How does a binder grip a surface where charged side chains, exposed backbone and a few greasy patches sit side by side? Burying a polar group costs it its water, so each one needs a new partner, while the nonpolar patches need a matching shape. That is the problem a nanobody faces on the (S)-ureidoglycine aminohydrolase cupin domain-containing protein. The structures and binding effects described here are all computed predictions, not measurements.

The target sequence: MSNLTFVDQNNLPEPRKGQPAPDRLVEGNPQFLSWDIAQTADGVVRSGVWEATPGAYRSIKGETFEVCVILSGVSELTEDGCEPRRIGAGDSFVMHPGFVGTWKVIETTRKLWVCRD

The starting nanobody: QVQLQESGGGLVQPGGSLRLSCAASGFTLSDYDMSWVRQAPGEGREWVSSIEGGDGNLWYADSVKGRFTIARDNVKNTLYLLMDSLKSDDTAVYYCAKAFGFLLNSAKTYWGQGTQVTVSS

Numbering runs sequentially along each chain, not by an antibody scheme. Each round mutates the incumbent, the best nanobody so far, and is compared with it.

Round 1 tries D33Y + G54Y + D55F. The binder's D33, in CDR1, forms a salt bridge with target R46. In CDR2, the G54 and D55 backbones hydrogen-bond to target R24, and D55 also engages target S59, I60 and K61. The variant ranks lower. Y33 hydrogen-bonds to target R16 and both new CDR2 rings rest on target I60, but the hydrogen bonds to I60 and the salt bridge to K61 disappear. The packing may not repay those polar losses.

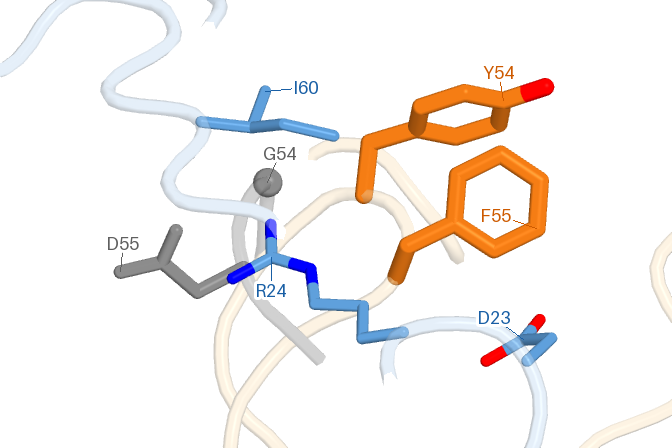
D55F + G54Y, with old side chains in gray, new ones in orange and target D23, R24 and I60 in blue. Throughout, dashed lines are the polar contacts of just the one model drawn; a bond that most other predictions lack is treated as absent in the text.

Round 2 changes CDR3 with N105G + K108R + T109V. N105 lies against target D42, K108 grazes target V44, and T109 has no stable partner. The set is predicted to be harmless, but is not kept. G105 lets go of target D42 and R108 only brushes it, while the binder's F102 settles onto target I37, A38 and Q39, perhaps an even trade.

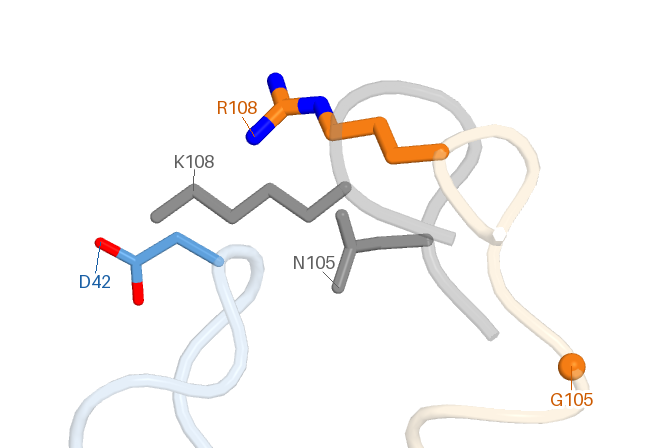
N105G + K108R beside target D42.

Round 3 combines G56A + L58F + L103I. In CDR2, G56 just reaches target A21 and R24, while L58 pairs backbones with target Q19 and leans on A21. In CDR3, L103 contacts target Q39. This design ranks far lower. It yields no reliable binding pose, so the contacts cannot say which mutation is responsible.

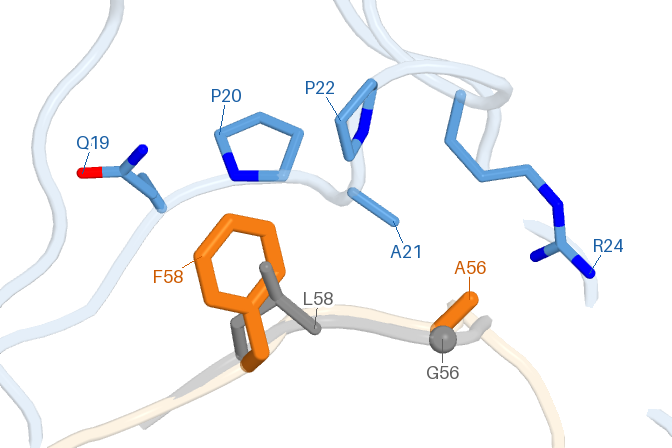
L58F + G56A with target Q19 to P22 and R24.

In round 4, G54Q + L104K + K108M replaces the glycine bonded to target R24, a leucine with no lasting contact and the lysine near target V44. The ranking hardly moves, and the incumbent stays. Q54 only skims target R24 and I60 to T64, K104 grazes target Q39, and M108 finds no partner. None seems to fit closely enough to matter.

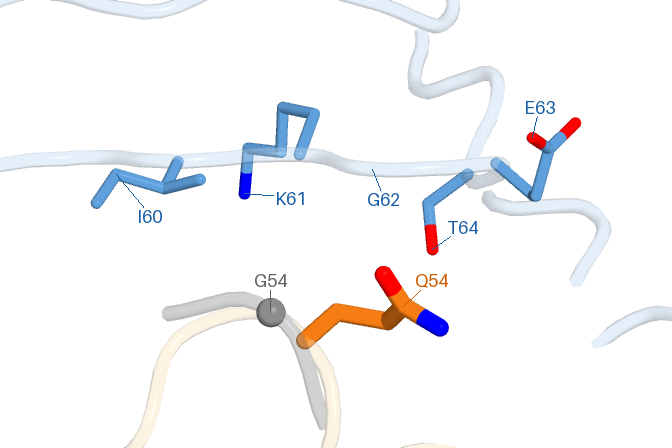
G54Q alongside target I60 to T64.

Round 5 makes G54E alone, again where the binder's backbone meets target R24. It is predicted to be harmless, with no gain to carry forward. E54 keeps that bond and touches target G62. The salt bridge from binder D33 to target R46 drops out, suggesting that it contributes little.

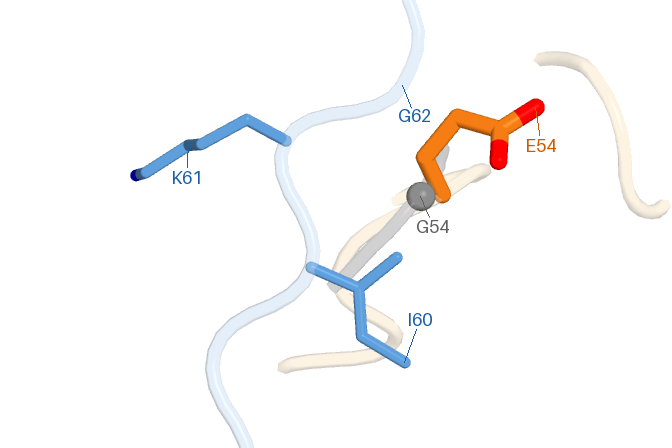
G54E near target I60, K61 and G62.

Round 6 tests L58R, exchanging the leucine beside target Q19 and A21 for a long, charged side chain. The mutation is predicted to be very harmful. No dependable pose emerges. A plausible reading is that this spot needs a compact nonpolar group to shelter the neighboring backbone hydrogen bond from water.

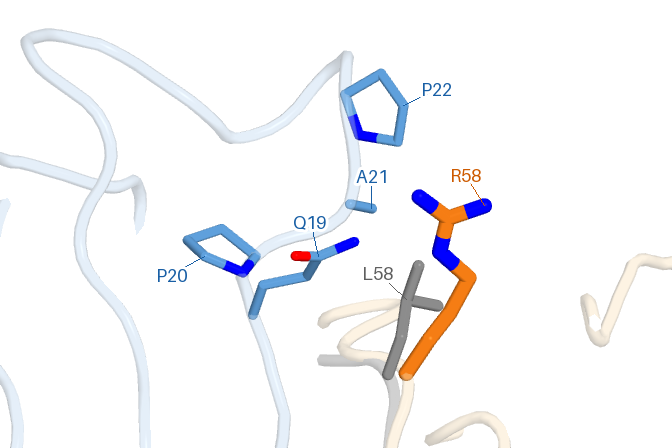
L58R against target Q19 to P22.

Round 7 brings D33R + F100R + L104I. D33 pairs with target R46, F100 in CDR3 rests on target R16, and L104 has no regular contact. The variant ranks level with the incumbent and is set aside. R33 sits near the like charges of target R16 and R46, R100 meets target G43, and I104 stays unengaged. New contacts from binder F102 to target Q39 may offset the repulsion.

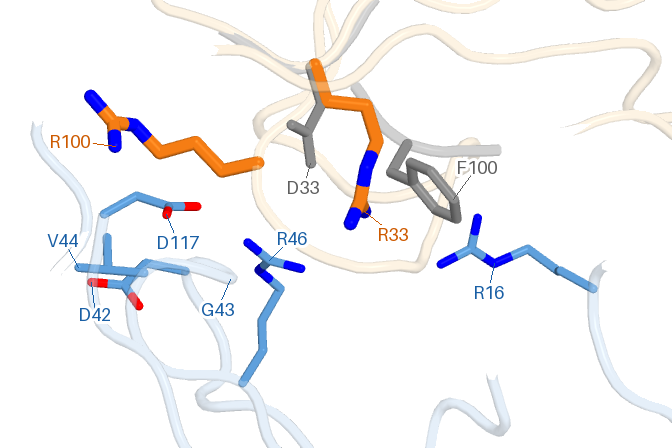
F100R + D33R among target R16, G43, R46 and D117.

Round 8 applies G54A + L58F + N105I, at positions that touch target R24, Q19 with A21, and D42, respectively. It ranks far lower, and the nanobody cannot be placed with confidence. L58F is the natural suspect because round 3 shares it, although neither round isolates it.

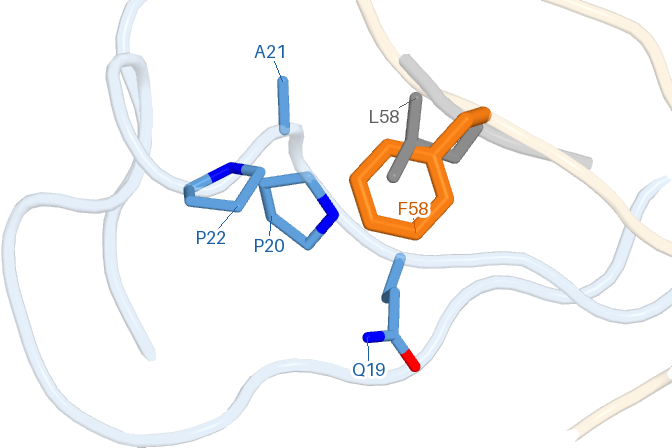
L58F next to target Q19 to P22.

Round 9 makes W59D. This CDR2 tryptophan spreads across target R16, K17, G18, F32, L33, S34 and W50. Replacing it is predicted to be very harmful. D59 gains a salt bridge with target R16, but the pose shifts and the binder's framework W47 loses its hold on that arginine. One charge pair apparently cannot replace a broad ring that ties several strands to the binder.

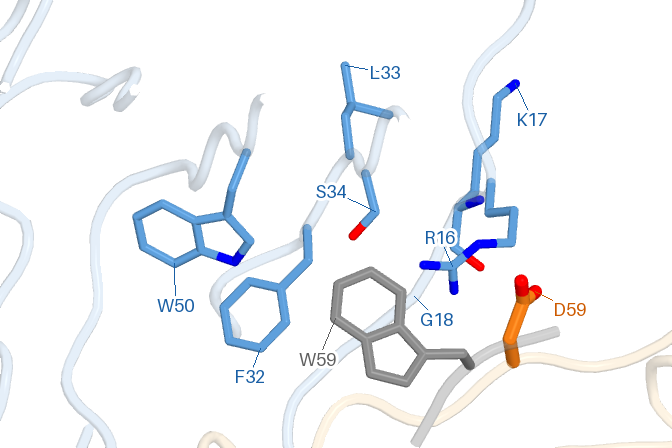
W59D with target R16 to G18, F32 to S34, and W50.

Round 10 uses D33K to reverse the charge facing target R46. The rank is essentially unchanged, so D33 stays. K33 makes no persistent contact, while binder F102 again picks up target Q39. The original salt bridge looks dispensable, as charge pairs often are when water competes for both partners.

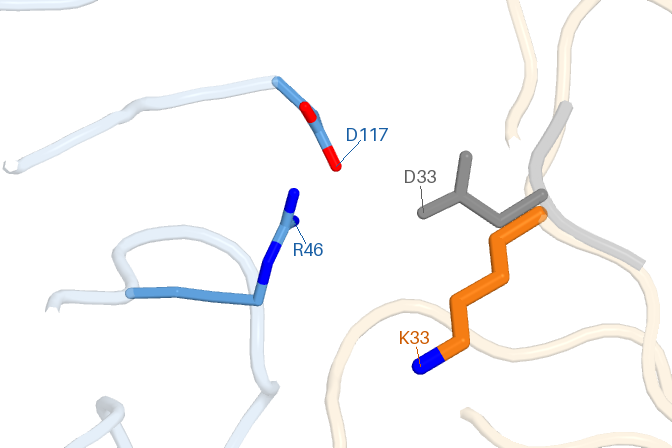
D33K with target R46 and D117.

Round 11 tries D55G + L58H + L103N. D55 engages target R24 and S59 to K61, L58 lies along target Q19 and A21, and L103 meets target Q39. The combination ranks far lower. With no trustworthy pose, the cause is uncertain, though losing either the acid at 55 or the leucine at 58 could contribute.

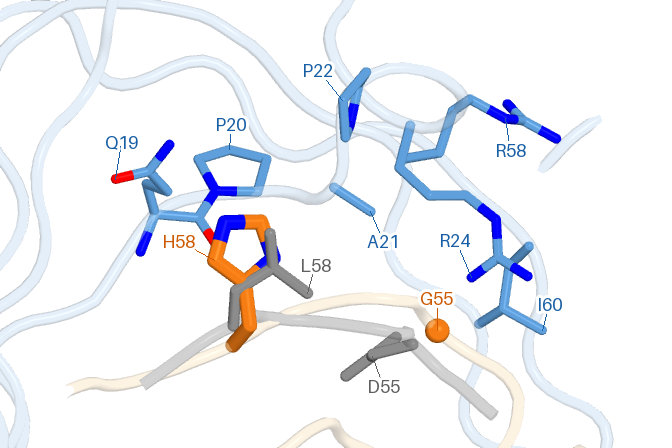
D55G + L58H, overlaid on the earlier pose, with target Q19 to P22, R24, R58 and I60.

Round 12 makes L58N, putting a polar side chain of roughly leucine's size beside target Q19 and A21. This is predicted to be very harmful, and again no convincing pose forms. Excess bulk cannot explain this result, which points to a need for nonpolar character.

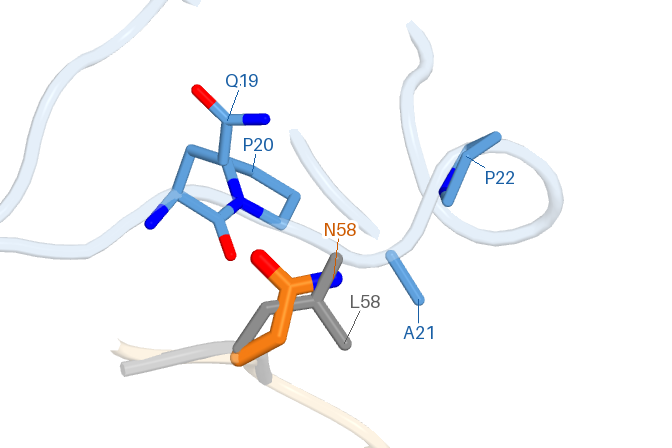
L58N beside target Q19 to P22.

Round 13 takes G56A by itself, adding a methyl group where glycine scarcely reaches target A21 and R24. It ranks higher and becomes the incumbent. A56 now presses against target R24, and binder F102 gains contacts with target Q39. The methyl probably fills a small gap and may also stiffen the loop. The same mutation is present in round 3, where its companions evidently mask its value.

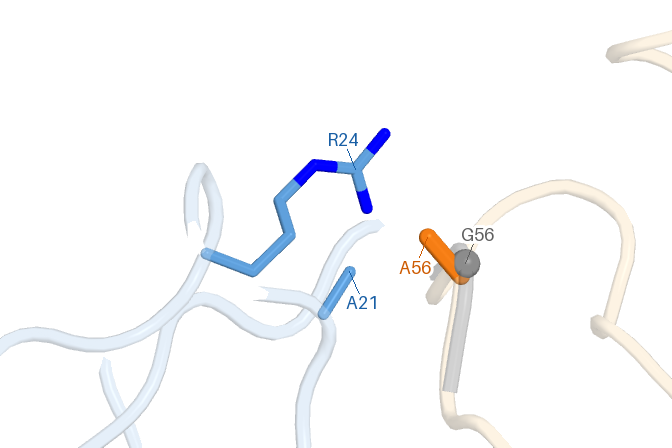
G56A with target A21 and R24.

Round 14 adds D55E + N57Q + F102R to the G56A design. There, D55 bonds with target R24, S59, I60 and K61, N57 rests on target F32, and F102 contacts target D36, A38, Q39 and R46. The trio is predicted to be helpful and is carried forward.

E55 preserves the polar network while lying against target S59 and K61. Q57 keeps target F32 and adds a hydrogen bond to W50, and R102 forms a salt bridge with target D36. Both CDR2 mutations retain their functional group and add one carbon, which may improve reach, but no single mutation can take the credit.

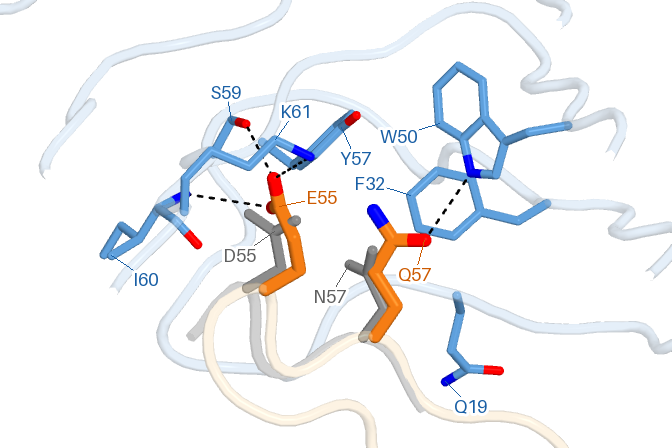
D55E + N57Q with target F32, W50 and S59 to K61.

Round 15 introduces G54W, at the glycine whose backbone bonds to target R24. The design ranks higher and takes over as incumbent. W54 retains the bond and lays its ring across target I60, K61 and G62. A broad, flat side chain probably covers this patch better than glutamine or glutamate can. Tyrosine also reaches target I60 in round 1, but the other mutations there obscure its effect.

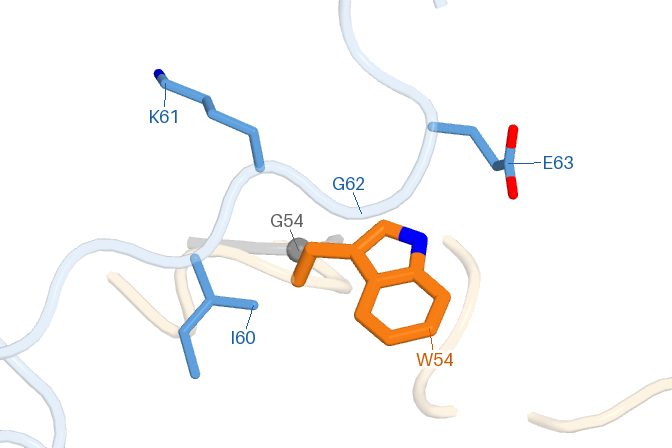
G54W alongside target I60 to E63.

Round 16 revisits L58N in this incumbent, where L58 pairs backbones with target Q19 and nestles against Q19, P20 and A21. It ranks far lower, so leucine stays. This time there is a pose to inspect: N58 keeps the backbone bond and the contact with target A21, but no longer packs against Q19 or P20. The hydrogen bond alone seems insufficient without leucine's nonpolar fit.

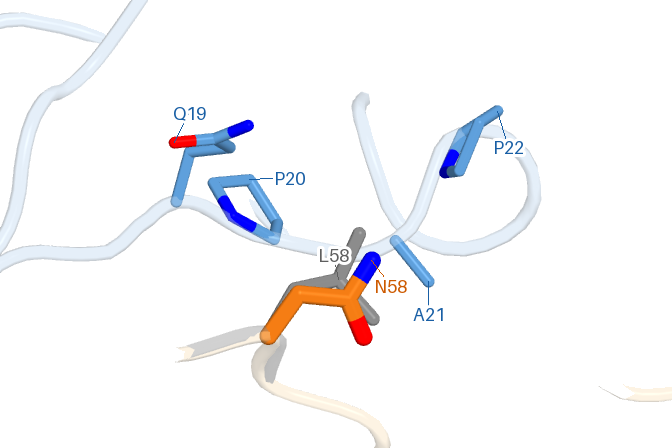
L58N with target Q19, P20, A21 and P22.

The best design overall comes from round 15. It carries G54W + D55E + G56A + N57Q + F102R, ranks far higher than the start and has a confidently predicted interface.

Its sequence: QVQLQESGGGLVQPGGSLRLSCAASGFTLSDYDMSWVRQAPGEGREWVSSIEGWEAQLWYADSVKGRFTIARDNVKNTLYLLMDSLKSDDTAVYYCAKAFGRLLNSAKTYWGQGTQVTVSS

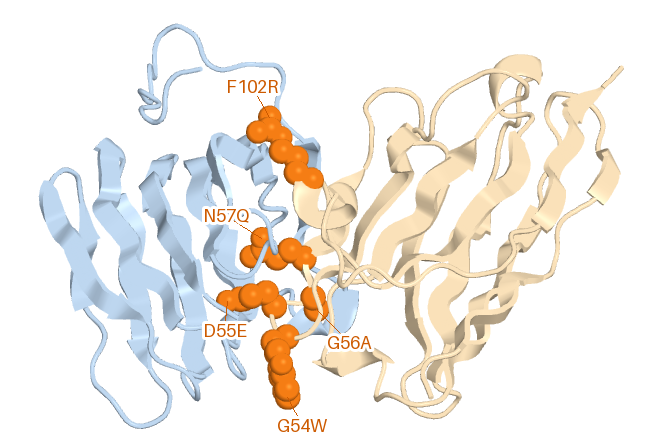
The final complex, with the target in pale blue, the binder in pale orange and side chains that differ from the start as orange spheres.

The predictions favor a binder that grips this target mainly through CDR2. At the core, binder L58 and Y60 pair backbones with target Q19 and K17, while W59 covers the surface around target F32 and W50. Position 58 is best as leucine and position 59 as a large aromatic.

Around that core, the favored pattern is tryptophan at 54 over target I60 to G62, and alanine at 56 against target R24. Three more choices are supported only as a group: glutamate at 55 for target S59 to K61, glutamine at 57 for target W50, and arginine at 102 beside target D36, although its salt bridge is absent from the final model.

The predictions give little reason to tune the charge at binder position 33, or to pursue the CDR3 substitutions tried from 104 to 109 in the level-ranking rounds. They argue against polar or charged residues at 58 and aspartate at 59 and, less directly, against an aromatic ring at 58 or removing the acid at 55.